A binder for this site on a bacterial YdhG-like domain-containing protein faces a mixed chemical problem. The strands and loops present tyrosine rings and small hydrophobic side chains alongside lysine, arginine and exposed backbone, so nonpolar surface has to be covered without leaving polar groups short of partners.

Target sequence: MATAKKAPVTSPTGASVEDFLAAVPDARRQADARTLCALMTEVTGEQPVMWGPSIVGFGSYHYRYASGHEGDAPRAAFSPRKPHLVVYLVGDFETRHATAVAKLGPHTAGKGCLYLKRLDGIDIGVLRELIERTYRVAKGIDKANSD

Starting minibinder, 73 residues: GPDNFSDEDLKKLAKKAIASKLFAEGIREAARKVGSAKVLERLVSALSKESGVDMSMIAMIIENDPKNEKFAQ

In silico complex, binder last:
């Protein structure tokens, strides 16, 4: 049985990503958000789409967990939040990709997310690798969850 | 201020949140009861373990709450 209310990231909205990015008031965070958006577009081959009021997502998959929860989610996503950009990654990336994360540059991590105050000092190659792996894994998770 | 939630407290809070008729709102209500980022991280982990939902998706639900700021400044 589908739930009566899905999480706010369960479907794309029709809202403009450009309008959202242009509305980010801190100029440095806006510039970094635009760079991250371009990077994710390149890595995933997907166009950016708004998911809820503040999530920029790339691709989509349907999930259905054994708990009965289901919905749609982006395969890769970020949000330009104060005081940092949030990159939403799937799985335990700190353990599974510890060597890459150690080389990433200034960041914090928690709640399955990567938090970046600035892209300055970030190894873009490492960041690309993490995004690509999350994008690939999210597709596989949808297949497993559909069973 | 410091949060004094034991692992067992967080497990009980997570189970209550997941039992909510509105999954996302149950998660957000639980998140509002914890004060520090460290305890929130433990709560997200507990919610993930009890529901089977990825931690980053639980974080998305909490951080994208329509009752909060749209996005930072």
């Amino acid at each position: 049985m589908a739930t009566a209310k899905k999480a706010p990231v369960t479907s794309p909205t029709g809202a403009s990503v450009e309008d959202f990015l242009a509305a980010v008031p801190d100029a440095r965070r806006q510039a970094d958000a635009r760079t991250l958006c371009a990077l994710m577009t390149e890595v995933t081959g997907e166009q950016p789409v708004m998911w809820g009021p503040s999530i920029v997502g790339f691709g989509s998959y349907h999930y259905r967990y054994a708990s009965g929860h289901e919905g749609d989610a982006p395969r890769a996503a970020f949000s330009p939040r104060k005081p940092h950009l949030v990159v939403y990654l799937v799985g335990d990336f700190e353990t599974r990709h510890a060597t890459a994360v150690a080389k990433l540059g200034p960041h914090t991590a928690g709640k399955g997310c990567l938090y970046l105050k600035r892209l300055d000092g970030i190894d873009i190659g490492v960041l690309r690798e993490l995004i690509e792996r999350t994008y690939r894994v999210a597709k596989g998770i949808d297949k497993a969850n559909s069973d | 201020g410091p949060d004094n939630f034991s692992d067992e407290d967080l497990k009980k809070l997570a189970k209550k949140a997941i039992a909510s008729k509105l999954f996302a709102e149950g998660i957000r209500e639980a998140a509002r009861k914890v004060g520090s980022a460290k305890v929130l991280e433990r709560l997200v982990s507990a919610l993930s373990k009890e529901s089977g939902v990825d931690m980053s998706m639980i974080a998305m639900i909490i951080e994208n709450d329509p009752k909060n700021e749209k996005f930072a400044q």

All structures and effects on binding here are computed, and none has been tested by experiment. Target residues are always labelled as such, and all others belong to the binder.

## Mutant 1: E41K and M57V

Were the binder to take on E41K and M57V, the predicted result would be better binding. In helix 3, K41 lies against target K111 as the glutamate did. In helix 4, the shorter V57 keeps target Y63 but gives up target A73, while E63 gains packing against target Y88. The contacts offer no clear explanation, and neither mutation can be credited alone. Both are carried forward.

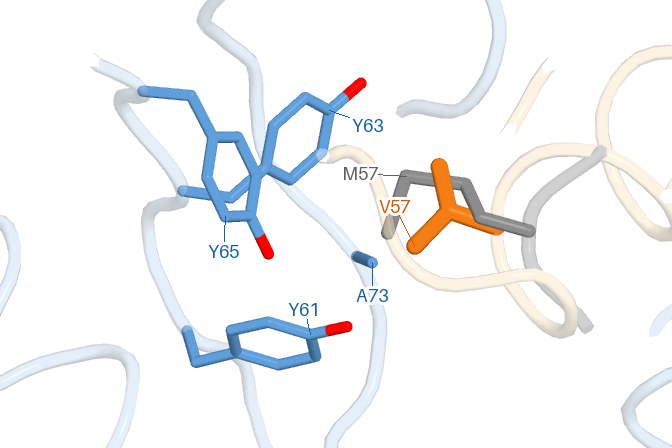
M57V beside target Y61, Y63, Y65 and A73, with the old side chain in gray, the new one in orange and target residues in blue. In every panel, a dashed line is a polar contact in that particular model; the text counts only contacts that most of the models share.

## Mutant 2: F23P

If F23P is made, the binder is expected to bind far better. At the start of helix 2, phenylalanine touches only target H69, whereas proline meets both target Y65 and H69. Hydrogen bonds also appear from the K21 backbone to target H69 and between the backbones of S51 and target A66. Proline suits the first turn of a helix, and its compact ring may let this region settle closer. F23P is kept.

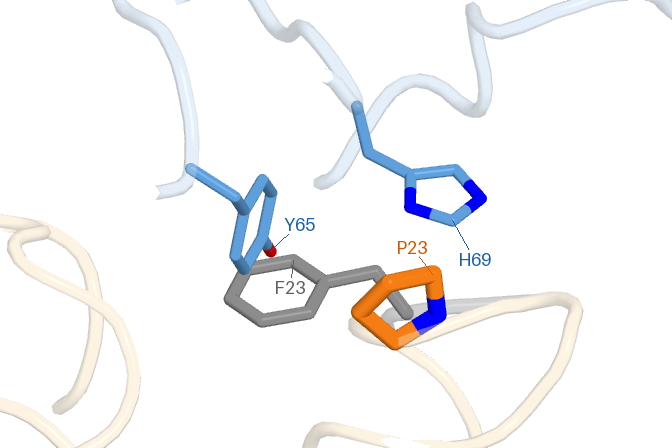
F23P with target Y65 and H69.

## Mutant 3: P23Y and D54I

For P23Y with D54I, predicted binding deteriorates sharply relative to the best design so far. Y23 touches target A7 and H69 and hydrogen-bonds to target Y63, but leaves target Y65. The hydrogen bonds to target H69 and A66 disappear, although S51 finds one to target S67. In the loop before helix 4, I54 still meets target V90 but lacks the aspartate's bond to the backbone of target G91. Either mutation could be responsible, and both are dropped.

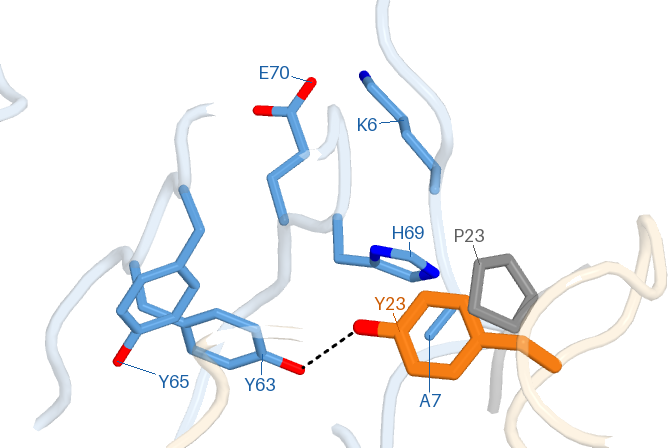
P23Y among target residues including A7, Y63, Y65 and H69.

## Mutant 4: S56E

Taking on S56E would bring a large loss of predicted binding. S56, in helix 4, sits against target G112, where a longer, charged side chain probably has no room. The mutant cannot be placed reliably on the target, so its contacts are unknown. Serine stays.

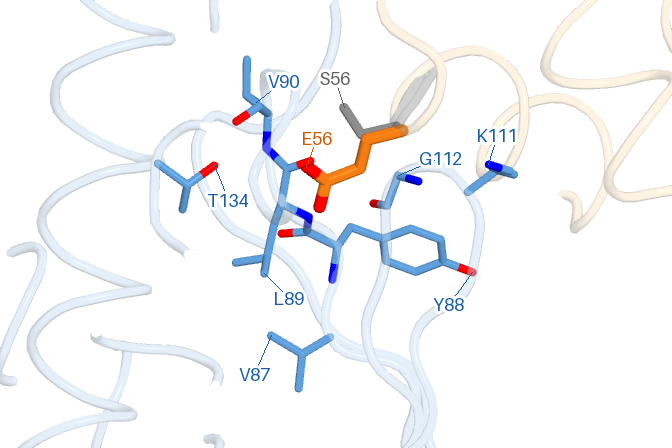
S56E laid onto the earlier design's pose, near target Y88, L89, V90, K111 and G112.

## Mutant 5: S51V

If S51V is made, the binder is predicted to bind worse. Both residues lie against target Y65 and share a backbone hydrogen bond with target A66, so the contacts do not explain the loss. A beta-branched side chain may fit this end of helix 3 less comfortably. S51 is retained.

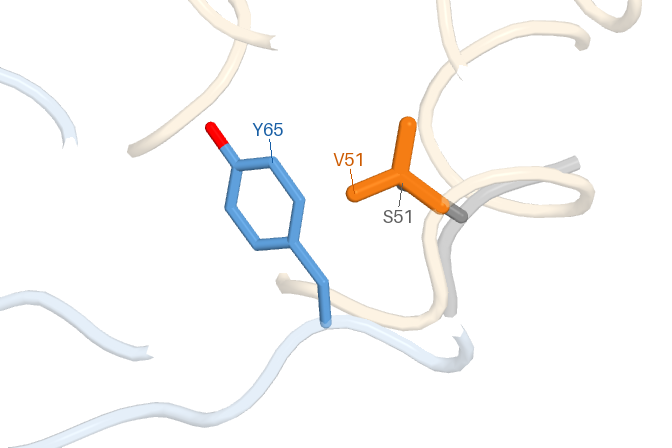
S51V next to target Y65.

## Mutant 6: S20R and P23V

With S20R and P23V, modelled binding deteriorates. Loop position 20 only grazes target H69 as either residue. V23 keeps proline's contacts with target Y65 and H69, while I61 loses target V9. Proline's backbone constraint may matter beyond its contacts, though the arginine could also contribute. Neither mutation is kept.

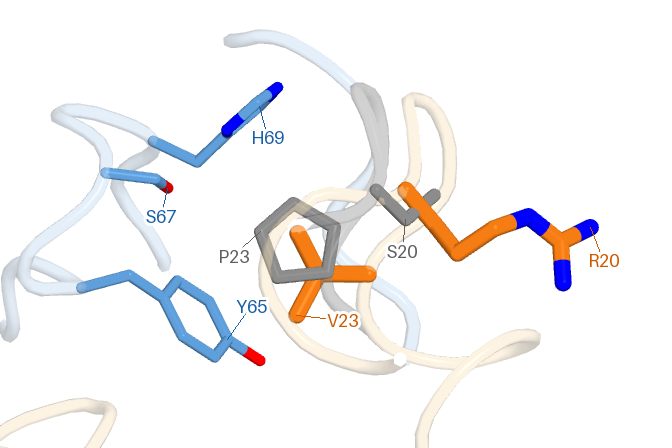
P23V and S20R with target Y65, S67 and H69.

## Mutant 7: I27F and I61L

Were the binder to adopt I27F and I61L, a loss of binding would be expected. F27 in helix 2 stays on target Y65, and L61 in helix 4 reaches target T10 as well as V9. Elsewhere M55 gains target D92, but S51 loses its packing with target Y65, E63 its packing with target Y88, and N64 its bond to the backbone of target W51. The new shapes may shift how the binder sits, and both are set aside.

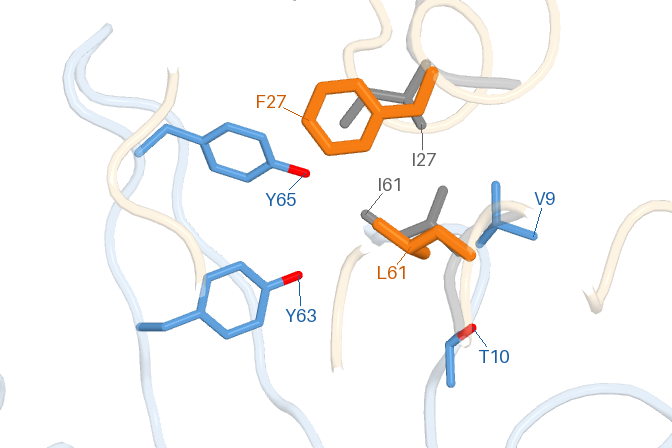
I61L and I27F with target V9, T10, Y63 and Y65.

## Mutant 8: V57Y

If V57Y is made, computed binding is weaker. Tyrosine keeps target Y63, adds target T10 and A73, and hydrogen-bonds to the backbone of target T10. Further along helix 4, however, I61 leaves target V9 and N64 loses its bond to target W51. The bulky ring seems to make its contacts at its neighbors' expense, and V57 stays.

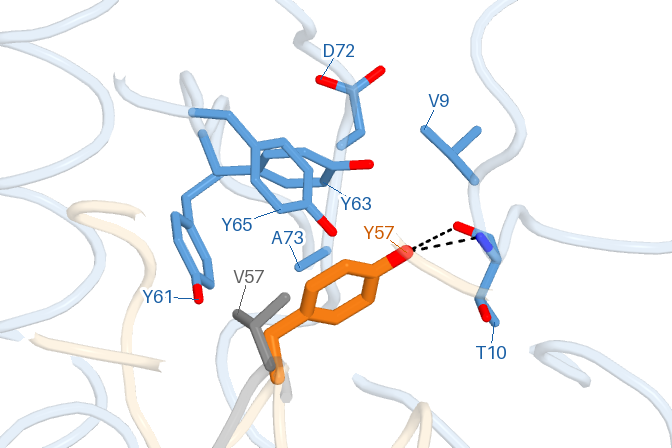
V57Y among target residues including V9, T10, Y63 and A73.

## Mutant 9: K41Y and A59I

For K41Y with A59I, predicted binding remains about level with the best design so far. Y41 stays against target K111 and trades a hydrogen bond to the backbone of target A109 for packing and a hydrogen bond with target Y115. In helix 4, I59 meets target Y88 as alanine did. The added bulk brings no net benefit, and the pair is not kept.

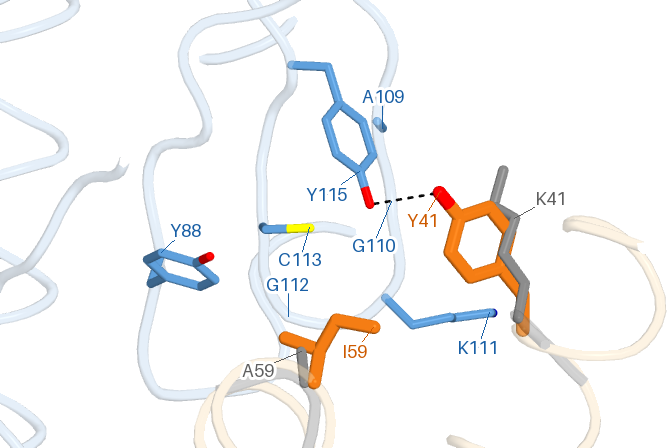
K41Y and A59I near target Y88, A109, K111 and Y115.

## Mutant 10: E63R

Adopting E63R would make little difference to predicted binding. This helix 4 position keeps its backbone hydrogen bond to target R81, while the side chain switches its bond from target Y88 to target Y115. Arginine puts a positive charge near target R81, a cost perhaps offset as R28 gains target V9 and I61 gains target T10. E63 remains.

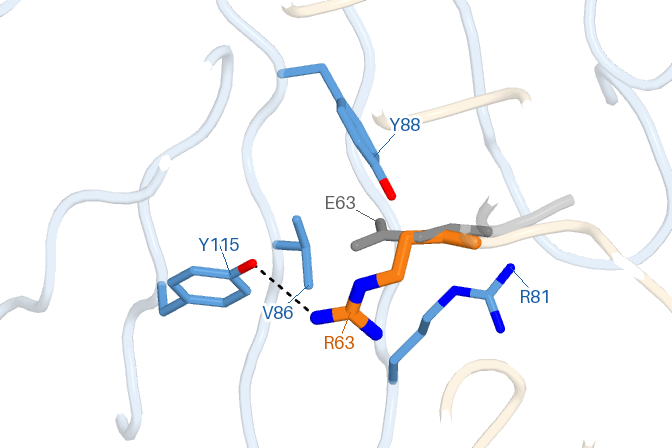
E63R with target R81, V86, Y88 and Y115.

## Mutant 11: K12E and A24K

If K12E and A24K are made, the binder is expected to bind about equally well. Position 12 in helix 1 has no lasting target contact either way. In helix 2, A24 brushes target Y65, and lysine only skims target T10 and Y65, which probably leaves little to gain or lose. Neither is carried forward.

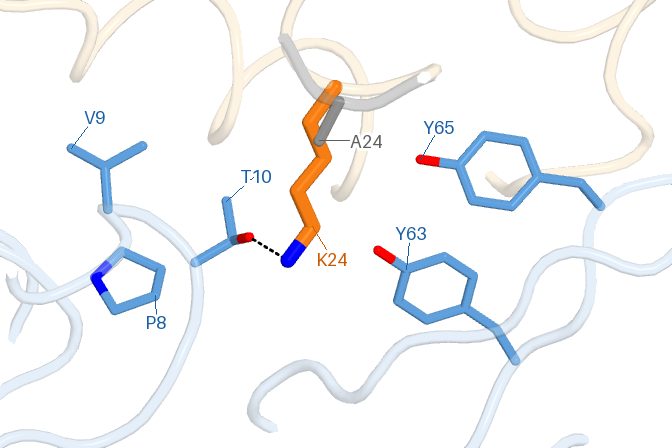
A24K near target V9, T10, Y63 and Y65.

## Mutant 12: P23N

With P23N, modelled binding falls below that of the best design so far. Asparagine leaves target Y65 and H69 to touch target K6 and bond to its backbone. K21 gains packing with target H69, but S51 comes off target Y65. This single mutation suggests that a polar side chain is a poor substitute for proline's ring against these aromatics. P23 stays.

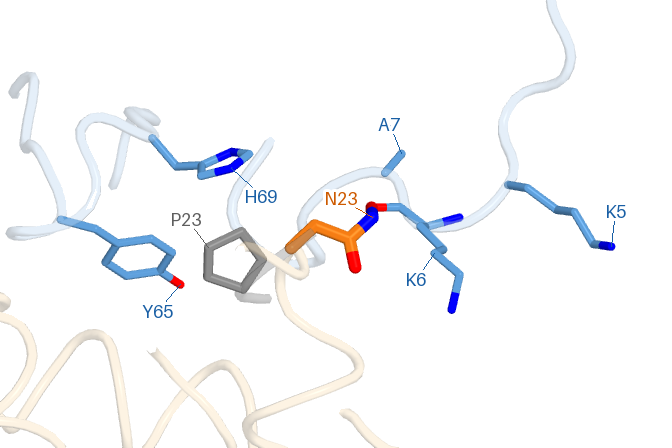
P23N with target K5, K6, A7, Y65 and H69.

## Mutant 13: L22K and R28P

Were the binder to take on L22K and R28P, the predicted result would be weaker binding. Loop position 22 goes from no stable contact to a glancing one with target K6, and position 28 loses its faint touch on target V9. Such small changes explain little. A proline inside helix 2 may disrupt the backbone hydrogen bonding, though it is not tried alone. Both are dropped.

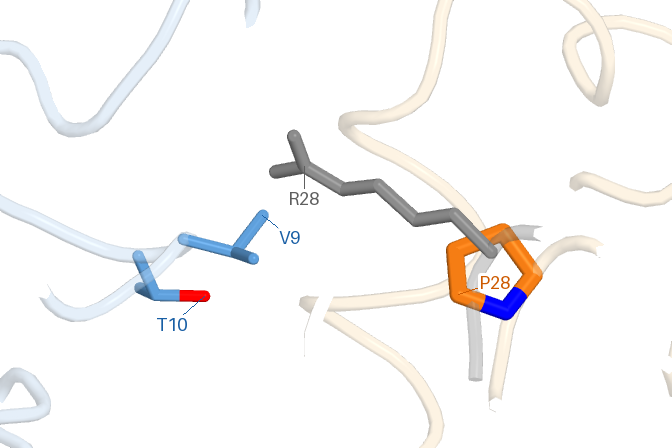
R28P with target V9 and T10.

## Mutant 14: L40Y

If L40Y is made, the binder is predicted to bind better. Neither residue at this helix 3 position holds a steady contact with the target. Near the binder's C terminus, A72 now rests on target R81 and hydrogen-bonds through its backbone to target H84, while E63 loses its packing with target Y88. The effect seems indirect, perhaps through the binder's own packing. L40Y is carried forward.

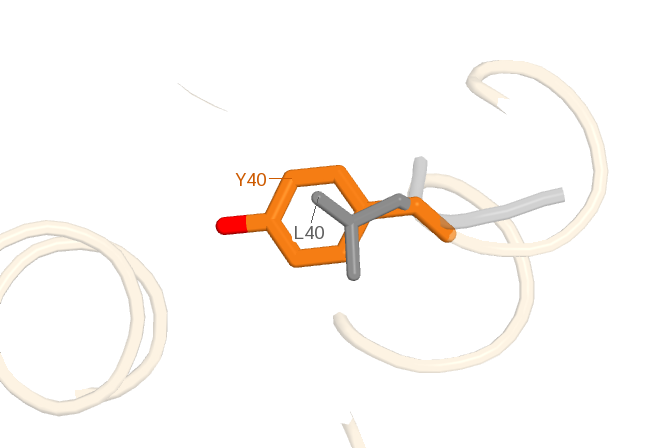
L40Y, with no target residue close enough to draw.

## Mutant 15: K12E

For K12E alone, computed binding is essentially unchanged. Neither lysine nor glutamate engages the target from this part of helix 1, which likely explains why reversing the charge matters so little. K12 is retained.

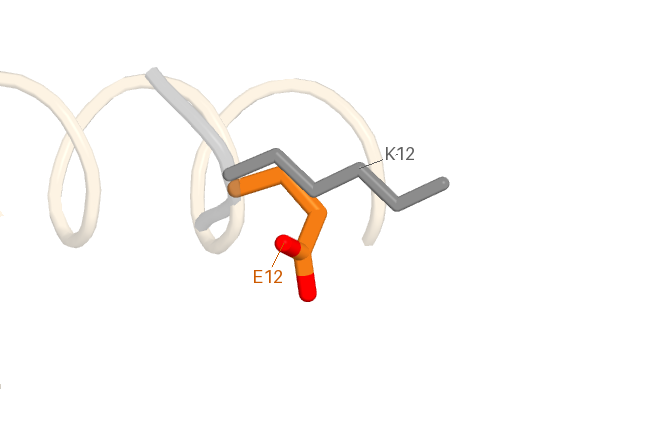
K12E, with no target residue near enough to show.

## Mutant 16: S20N

Taking on S20N would leave predicted binding about the same. Both small polar residues only graze target H69, and N64 loses its contact with target G52 at no evident cost. This loop position appears peripheral, and serine stays.

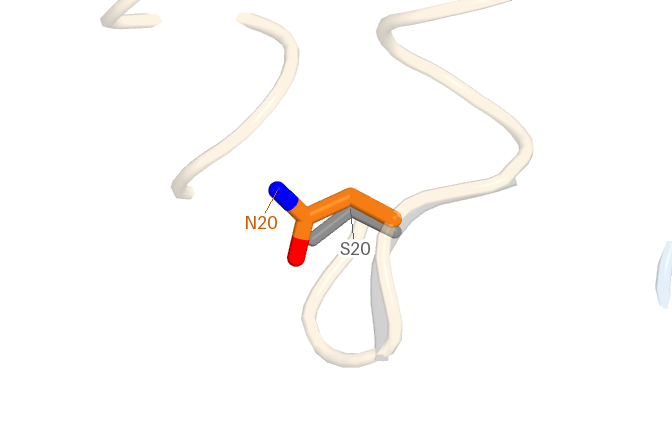
S20N, with no target residue within drawing range.

## Mutant 17: V44L

If V44L is made, the binder is expected to bind about as well as before. Either side chain reaches from helix 3 to target K111, while A59 loses contact with target Y88. Both probably offer similar nonpolar cover for the lysine's carbon chain. V44 remains.

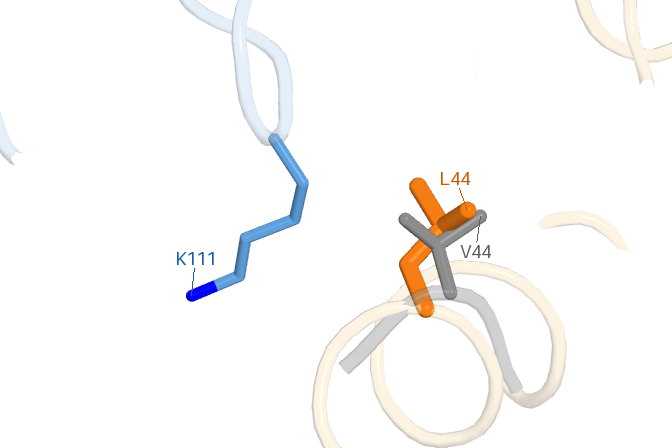
V44L against target K111.

## The best design and what the target wants

The best design overall is mutant 14, which carries F23P, L40Y, E41K and M57V and is predicted to bind far better than the start.

Final sequence: GPDNFSDEDLKKLAKKAIASKLPAEGIREAARKVGSAKVYKRLVSALSKESGVDMSVIAMIIENDPKNEKFAQ

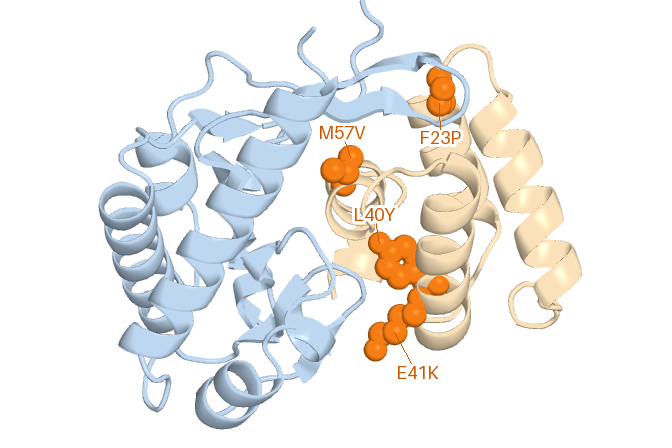
The final complex, with the target in pale blue, the binder in pale orange and side chains that differ from the start as orange spheres.

The predictions favor compact side chains around target Y63, Y65 and H69. Proline at position 23 is the clearest preference, with I18, I27, V53 and V57 supplying further nonpolar cover. Backbone hydrogen bonds from K21 and S51 border this patch, and serine is preferred to valine at 51.

Helix 4 and the loop before it carry much of the remaining interface. The favored design has a small S56 against target G112, hydrophobic M60 on target I55, P74 and Y88, and I61 on target V9. Polar D54, E63 and N64 hydrogen-bond to target G91, Y88 and S54, respectively. K41, V44 and M55 surround target K111, and tyrosine at 40 appears to help indirectly.

Positions 12, 20, 44 and 63 tolerate the single mutations tried there. The predictions argue against replacing P23, putting glutamate at 56 or tyrosine at 57, and, less certainly, placing proline within helix 2. They favor side chains that preserve the fit of their neighbors over ones that simply make more contacts of their own.